The target is a HicB-like antitoxin domain-containing protein from Furfurilactobacillus.

Target sequence: MQSMANRSVEYYMGLSYQVIIKSVEEAGSQRYFTLSIPELTGLAVAADSISAGIKELADAKKRWFQTNLQLNRPIPEPQADPDDTPRAM

Starting antibody Fv, numbered sequentially along each chain: VH: EVQLVESGGGLVQPGGSLRLSCATSGFTFSDYFMSWVRQPPGKALEWLGFIRDKAHGETTEYSASVKGRFSISRDNSQSILYLQMNTLRAEDSATYYCARSHDFFLPFDYWGQGTSVTVSS VL: DIVMTQSPSSLAVSAGEKVTMSCKSSQSLLFFGFKKAALAWYQQKPGQSPKLLIYWASRRYSGVPDRFTGSGSGTDFTLTINGVQAEDLAVYYCKQSVTLYTFGGGTKLELK

Computed backbone of the complex, before any changes:
Amino acid sequence: MQSMANRSVEYYMGLSYQVIIKSVEEAGSQRYFTLSIPELTGLAVAADSISAGIKELADAKKRWFQTNLQLNRPIPEPQADPDDTPRAM
Amino acid sequence: EVQLVESGGGLVQPGGSLRLSCATSGFTFSDYFMSWVRQPPGKALEWLGFIRDKAHGETTEYSASVKGRFSISRDNSQSILYLQMNTLRAEDSATYYCARSHDFFLPFDYWGQGTSVTVSS
Amino acid sequence: DIVMTQSPSSLAVSAGEKVTMSCKSSQSLLFFGFKKAALAWYQQKPGQSPKLLIYWASRRYSGVPDRFTGSGSGTDFTLTINGVQAEDLAVYYCKQSVTLYTFGGGTKLELK
């Protein structure tokens, strides 16, 4: 059985994960935004602005890595987003 | 307006299979997580599983009570959610609801009316 | 799995009274950074589908009357109805969203 040692929190914080941003609108309520990273299961935040959400996500992401490293869970690295690749046409 | 309508319930013998559908309209279906929730007569709600939205890869998660017997799928082109139930047991008798959420940590903001499943000899 | 325990299982009150009901989790429901608890409350009236009342422990969903208030953090949560009305006859369920989803057993509210 092969095992791979996880890297440091600082290593993962330096990787470029794709962030999914959604606007959530409720009738008669203030719009808010959710931010999540698909590879990092269970990581998401919500905020009143995208800029606040980015700051909150960075803090939450760091704690997500810390927790998963402490529990010896494998941490997925970013995948290339097919939608960011120009179409060959 | 957002609508979720379950169908496909009925009477089935133990060990049998049944496929439920949840037809949706009024929202961009592929942008939402979709869940199945059941409720036996007179009993509490029980979450069964969800399927993630397109951006999160449409992957599934299941409760321990149904994992291995039930599978969830979605047809984003038709805006239909499915529940395939295999190896049915009497304790699977319930009203089955579909429910929508924006993400895993957001609540079910819309529910269908439910479809009844009875597993009996 | 996170176990969600609701109490009481049922209660009866007079119209206009204040009602509190409890939802307790076997683990903290604080969501990364302890900013939001991943707890929602649903109301299910007789013969109807559930509907959302409150999420993130205390945020009222659009259209929910002010008499419904959610509170608590960590493992202990409370739904309060200030001035119960006849239309509030229902079973109330809490649900956690930290590790998959788990509903509580429900609290049935009856009017005397």

All structures and binding effects here are computed predictions, and none has been measured.

The first variant changes heavy-chain Asp103 to Glu, light-chain Leu30 to Tyr and light-chain Phe34 to Leu. It is predicted to strengthen binding and becomes the reference. In CDR-H3, Asp103 only grazes target Lys22 and Ser36, whereas the longer Glu rests against target Thr34. In CDR-L1, position 30 makes no steady contact and Leu34 just reaches target Ala46, but neighbouring Gly33 gains a backbone hydrogen bond to Ala46. Either loop could account for the gain.

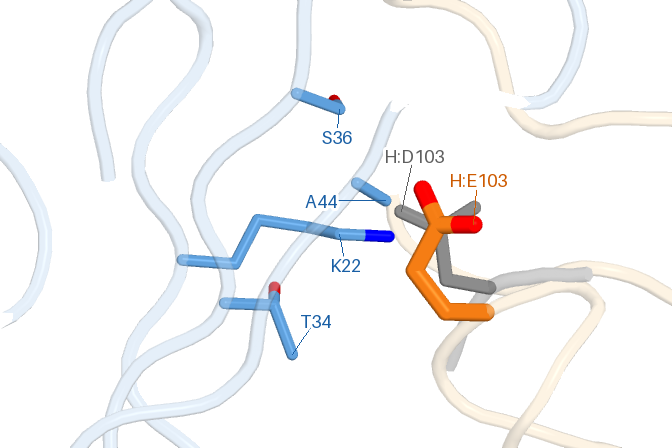
Heavy-chain Asp103 to Glu near target Lys22, Thr34 and Ser36, with the old side chain gray, the new one orange and target residues blue. In every panel, a dashed line is a polar contact in that particular model; a bond that most other predictions lack is treated as absent in the text.

Changing heavy-chain Phe105 to Tyr, light-chain Phe31 to Leu and light-chain Leu34 to Val is predicted to weaken binding. Phe105 lies over the target strand formed by Ala44, Val45 and Ala46. Tyr leaves the last two and hydrogen-bonds to the Gly42 backbone, perhaps because its hydroxyl needs a polar partner. Leu31 meets target Gly42 and Val34 pairs with the strand, but light-chain Phe32 loses target Asp59 and Ala60.

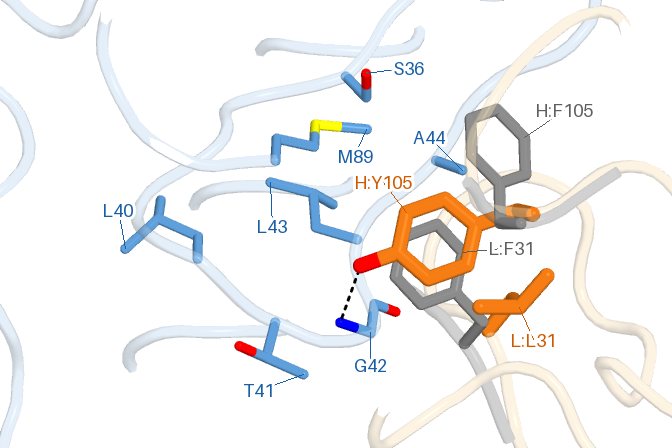
Heavy-chain Phe105 to Tyr and light-chain Phe31 to Leu near target Gly42, Ala44 and Met89, with the old binder overlaid on the new pose.

With heavy-chain His56 to Tyr, heavy-chain Phe104 to Trp and light-chain Phe31 to His, binding is predicted to strengthen, and this variant becomes the reference. Tyr56 preserves the CDR-H2 hydrogen bond to target Ser36 and the contact with Pro38, while Trp104 still covers target Gly42. Unlike Phe, His31 can donate a side-chain hydrogen bond, and it finds the Gly42 backbone. Light-chain Leu34 also pairs backbone to backbone with target Ala44. These new bonds plausibly help, though no substitution is isolated.

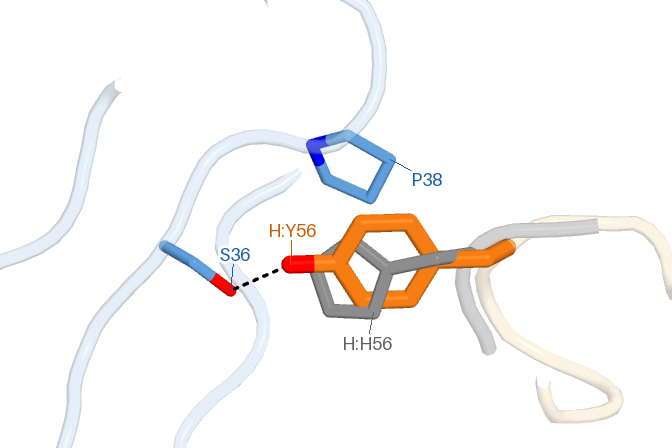
Heavy-chain His56 to Tyr beside target Ser36 and Pro38.

A variant carrying heavy-chain Leu106 to Val, light-chain Tyr61 to Arg and light-chain Ser62 to Arg is predicted to weaken binding. Position 106 stays at the fringe of the interface, and Arg61 still lies against target Glu26. Arg62, however, gives up the serine's hydrogen bond to the target Ala27 backbone for one to Glu26, and brings its charge close to target Arg31. That repulsion may contribute, as may the loss of the light-chain His31 hydrogen bond.

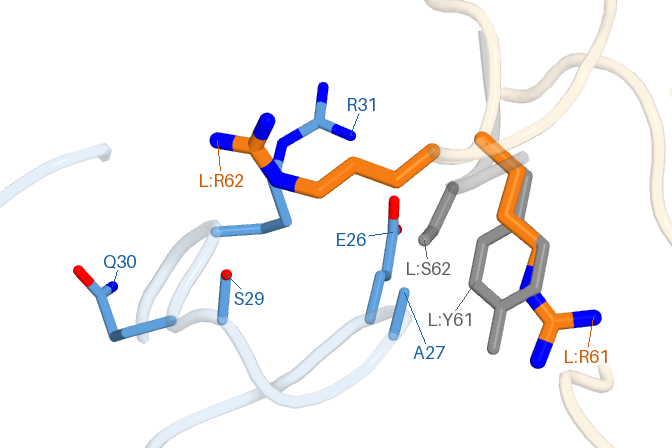
Light-chain Ser62 to Arg and Tyr61 to Arg near target Glu26, Ser29 and Arg31, with the old binder overlaid on the new pose.

Substituting heavy-chain Tyr56 to His, heavy-chain Asp109 to His and light-chain His31 to Ser is predicted to weaken binding sharply. His56 retains the contacts of Tyr, and His109 adds a hydrogen bond to target Glu26. Ser31, probably too short to reach target Gly42, makes no steady contact. The pose shifts and light-chain Leu34 separates from target Ala44, which points to CDR-L1 as a likely source of the loss.

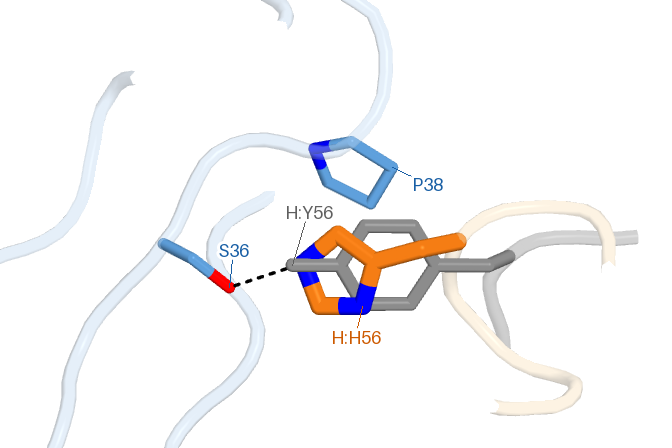
Heavy-chain Tyr56 to His with target Ser36 and Pro38.

Binding is predicted to weaken when heavy-chain Asp53 goes to Leu, light-chain Arg59 to Lys and light-chain Ser62 to Thr. Two salt bridges disappear: Asp53 with target Lys22, and Arg59 with target Glu26. Leu has no charge to offer, while Lys59 hydrogen-bonds to target Ala27 and Ser29 instead and leaves the Tyr32 ring. Thr62 loses steady contact and the pose moves. The new bonds apparently do not replace the charge pairs.

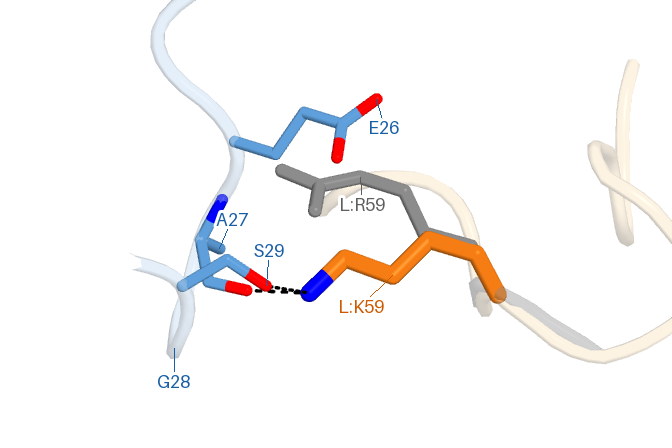
Light-chain Arg59 to Lys by target Glu26, Ala27 and Ser29, with the old binder overlaid on the new pose.

Heavy-chain Phe33 to Glu, heavy-chain Ala55 to Thr and light-chain Arg60 to Gly are together predicted to weaken binding greatly. The contacts do not explain this. Phe33 only brushes target Lys22 and Glu33 finds no steady partner, Thr55 touches target Ile20 as Ala does, and Gly60 merely skims target Glu26. The replaced residues may help support the antibody's own loops.

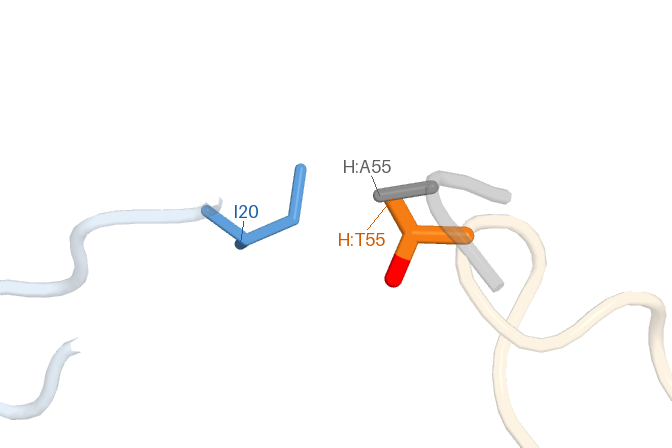
Heavy-chain Ala55 to Thr next to target Ile20.

For heavy-chain Leu106 to Pro, light-chain Arg59 to Pro and light-chain Ser62 to His, binding is predicted to weaken severely. The complex cannot be modelled with confidence, so the new contacts are unknown. Proline cannot reproduce the salt bridge from Arg59 to target Glu26, and its restricted backbone could distort both CDR-H3 and CDR-L2.

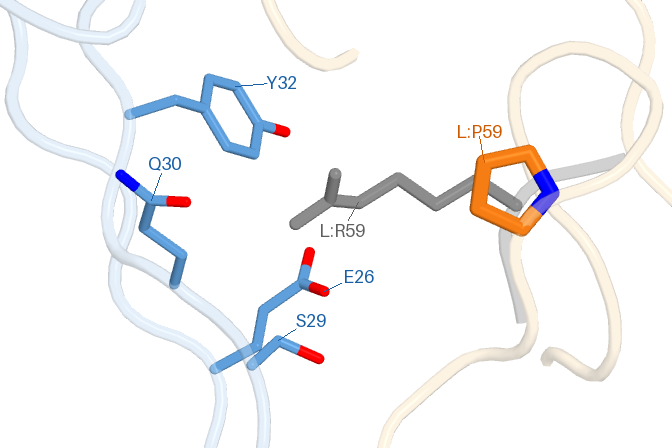
Light-chain Arg59 to Pro near target Glu26 and Tyr32, with the variant overlaid on the reference pose.

Three light-chain substitutions, Phe32 to Thr, Leu34 to Met and Tyr55 to Phe, are predicted to weaken binding substantially. Phe32 sits against Ala60, Arg63 and Trp64 on a target helix, and the small Thr loses that whole patch. Met34 stays on the target strand but lacks the backbone bond to Ala44. Without its hydroxyl, framework position 55 no longer hydrogen-bonds to target Glu26 and Tyr32. Any of these losses could matter.

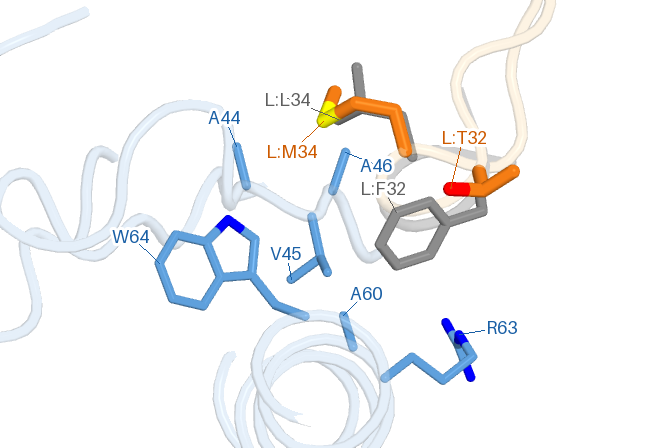
Light-chain Leu34 to Met and Phe32 to Thr with target Ala44 to Ala46, Ala60, Arg63 and Trp64.

Combining heavy-chain Asp53 to Lys, heavy-chain Leu106 to Tyr and light-chain Tyr61 to Arg is predicted to weaken binding by a wide margin. Lys53 puts a positive charge beside target Lys22, likely turning attraction into repulsion. The pose shifts, and nearby heavy-chain Ala55 and Tyr56 lose their links to target Ile20 and Ser36. Tyr106 only grazes target Val24, and Arg61 lets go of target Glu26.

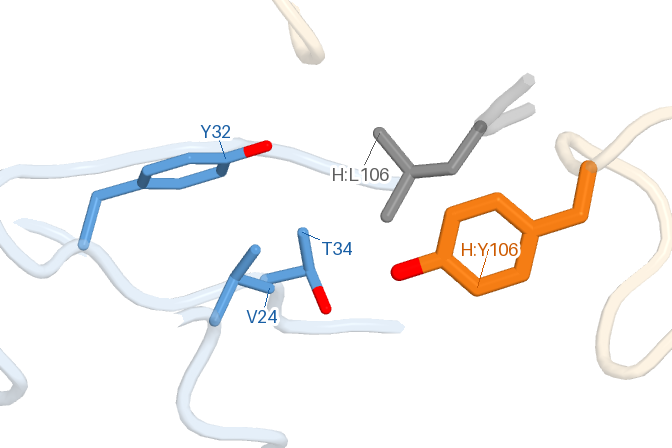
Heavy-chain Leu106 to Tyr near target Val24, Tyr32 and Thr34.

The variant with heavy-chain Phe33 to Tyr, heavy-chain His102 to Phe and light-chain His31 to Leu is predicted to weaken binding markedly. Phe102 keeps the backbone hydrogen bond to target Lys22 and the contact with Val24, while Tyr33 has no steady partner. The nonpolar Leu31 cannot replace the histidine's bond to target Gly42, and light-chain Tyr55 also comes away from target Tyr32. These lost bonds are plausible causes.

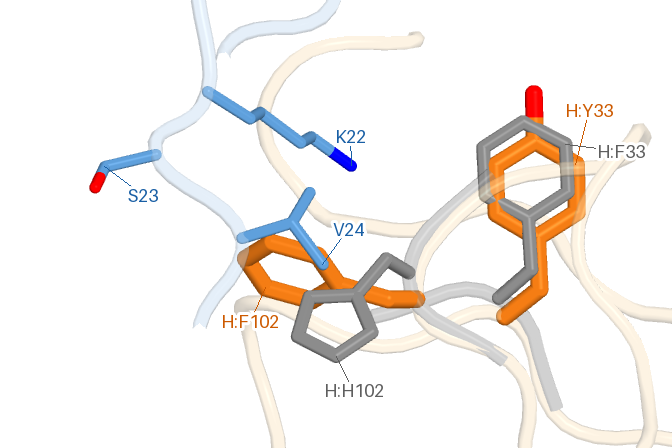
Heavy-chain His102 to Phe and Phe33 to Tyr near target Lys22 and Val24.

Heavy-chain His102 to Leu, with heavy-chain Trp104 to Phe and light-chain Tyr30 to Leu, is predicted to weaken binding. Leu102 keeps the backbone bond and leans on target Lys22 instead of Val24. Phe104 touches target Gly42 as Trp does, and position 30 remains out of steady contact. Light-chain Phe32 slips off target Ala60, but such small changes offer no clear explanation.

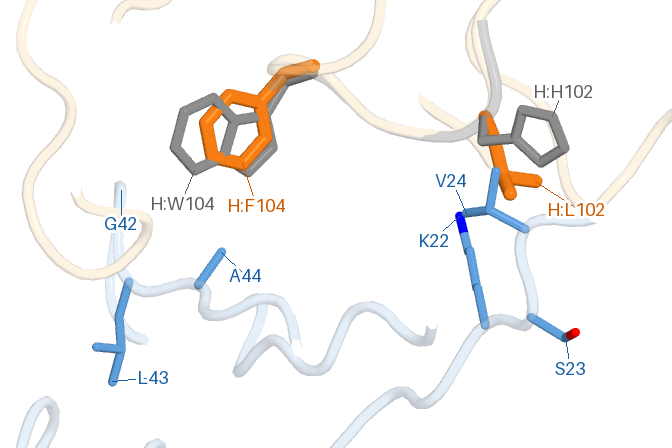
Heavy-chain His102 to Leu and Trp104 to Phe with target Lys22, Val24 and Gly42.

Replacing heavy-chain Leu106 with Gln, light-chain Phe32 with Trp and light-chain Tyr61 with Arg is predicted to weaken binding. Gln106 gains a hydrogen bond to target Tyr32, and the larger Trp adds target Leu43 to the helix contacts. Arg61, though, is only loosely in touch with target Glu26, and light-chain Arg59 loses its salt bridge there. Disturbing CDR-L2 may outweigh the added contacts.

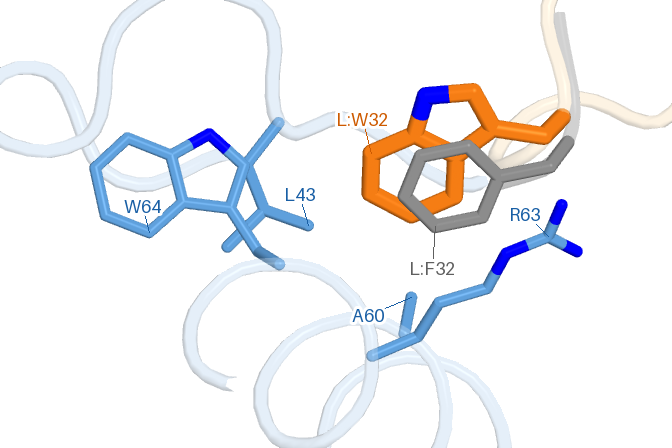
Light-chain Phe32 to Trp against target Leu43, Ala60, Arg63 and Trp64.

When heavy-chain Tyr56 goes to His, light-chain His31 to Leu and light-chain Leu34 to Phe, binding is predicted to weaken considerably. His56 still holds target Ser36 and Pro38 and adds Ile20. In CDR-L1, Leu31 loses the bond to target Gly42, and the bulkier Phe34 touches Ala46 but abandons the backbone pairing with Ala44. The loss of both CDR-L1 hydrogen bonds is a likely reason.

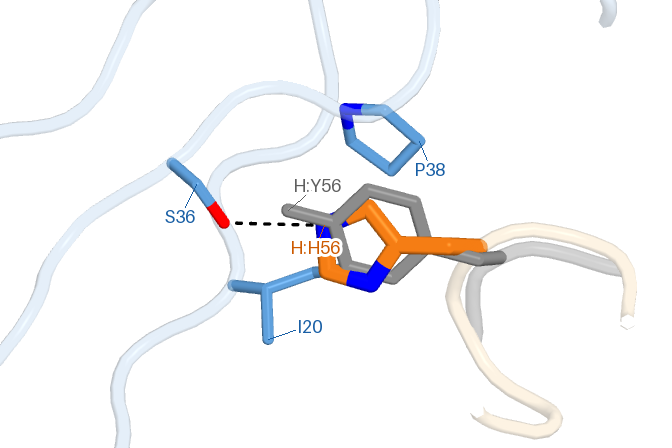
Heavy-chain Tyr56 to His with target Ile20, Ser36 and Pro38.

Together, heavy-chain Leu106 to Ser, light-chain Gly33 to Tyr and light-chain Tyr61 to Leu are predicted to weaken binding greatly. Ser106 remains peripheral and Leu61 still meets target Glu26. Tyr33 pushes a large ring against target Leu43 and the helix, where Gly has no side chain, and seems to displace its loop: light-chain His31 and Leu34 both lose their hydrogen bonds. The shifted pose also brings heavy-chain Asp109 near the like-charged target Glu26.

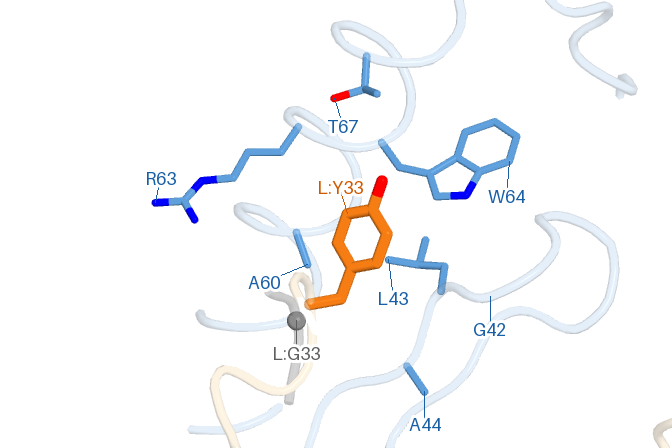
Light-chain Gly33 to Tyr near target Leu43, Ala60, Arg63 and Trp64.

Heavy-chain His102 to Leu, this time with light-chain Ala38 to Leu and light-chain Leu100 to Gly, is predicted to strengthen binding, and the variant becomes the reference. Leu102 again lies against target Lys22 with its backbone bond intact. Neither light-chain position steadily touches the target, so any effect is probably indirect. Light-chain Leu34 gains target Ala46, and light-chain Arg59 bonds to the target Gln30 backbone. Since Leu102 also appears in a variant predicted to be weaker, the accompanying substitutions evidently matter.

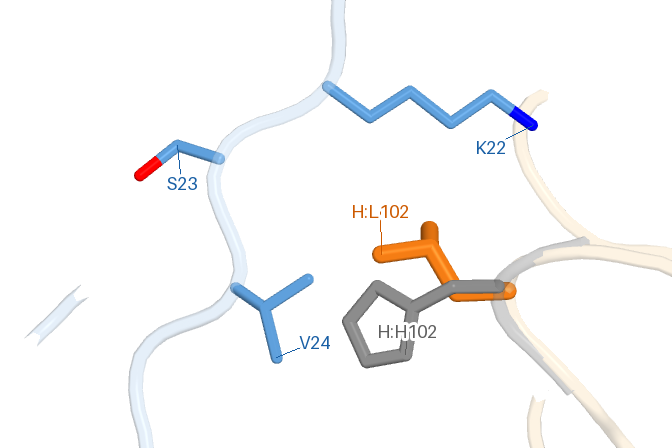
Heavy-chain His102 to Leu beside target Lys22, Ser23 and Val24.

Changing heavy-chain Leu102 to Ile, heavy-chain Phe105 to Ile and light-chain Tyr55 to Leu is predicted to weaken binding. Ile102 behaves like Leu, but Ile105 reaches only target Ala44, where the Phe ring also spans Thr34. Leu55 loses both hydrogen bonds to target Glu26 and Tyr32, and heavy-chain Glu103 loses its bond to target Ser36. The aromatic residues at 105 and 55 appear better suited to these surfaces.

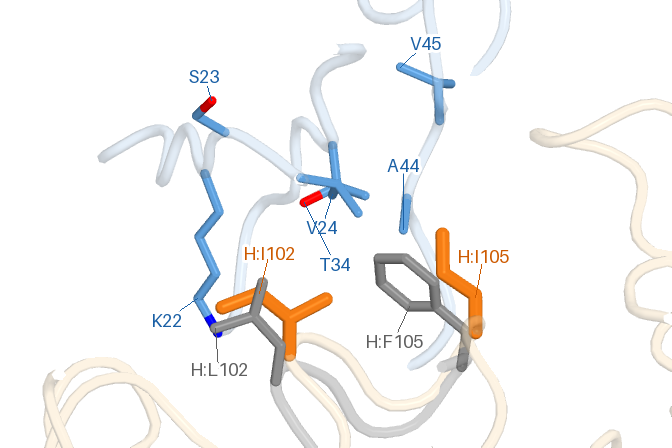
Heavy-chain Leu102 to Ile and Phe105 to Ile with target Lys22, Thr34 and Ala44.

The best design carries heavy-chain Tyr56, Leu102, Glu103 and Trp104 with light-chain Tyr30, His31, Leu34, Leu38 and Gly100. It is confidently modelled and predicted to bind far more strongly than the start.

Final sequence: VH: EVQLVESGGGLVQPGGSLRLSCATSGFTFSDYFMSWVRQPPGKALEWLGFIRDKAYGETTEYSASVKGRFSISRDNSQSILYLQMNTLRAEDSATYYCARSLEWFLPFDYWGQGTSVTVSS VL: DIVMTQSPSSLAVSAGEKVTMSCKSSQSLYHFGLKKALLAWYQQKPGQSPKLLIYWASRRYSGVPDRFTGSGSGTDFTLTINGVQAEDLAVYYCKQSVTGYTFGGGTKLELK

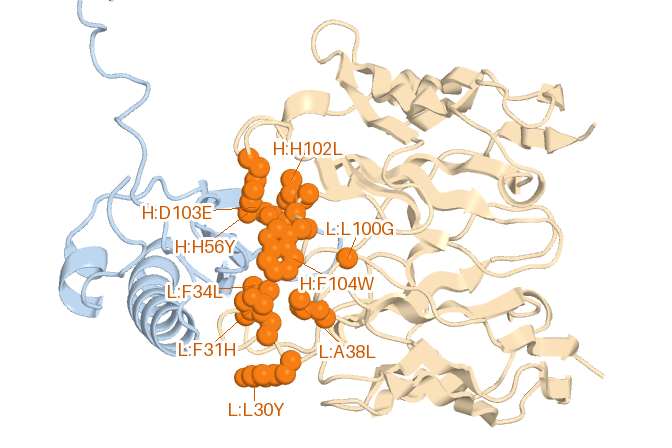
The final complex, with the target pale blue, the binder pale orange and side chains that differ from the start as orange spheres.

The predictions favor acidic residues at heavy-chain 53 and 103, which both form salt bridges with target Lys22 in the final model. They also favor heavy-chain Tyr56 bonding to target Ser36, and aromatic rings at heavy-chain 104 and 105 over target Gly42, Thr34 and Ala44. Heavy-chain 102 bonds through its backbone and tolerates His or Leu.

In the light chain, they favor His31 bonding to target Gly42, Phe32 on the helix, a small residue at 33, and Leu34 pairing with target Ala44. Around target Glu26, Ala27 and Tyr32, they favor the hydroxyls of light-chain Tyr55 and Ser62, the charge of Arg59 and the ring of Tyr61.

Because the substitutions come in groups, these preferences are inferences. The predictions argue against positive charge near target Lys22 or Arg31, proline at heavy-chain 106 or light-chain 59, replacing heavy-chain Phe33, and added contacts that cost existing hydrogen bonds or salt bridges.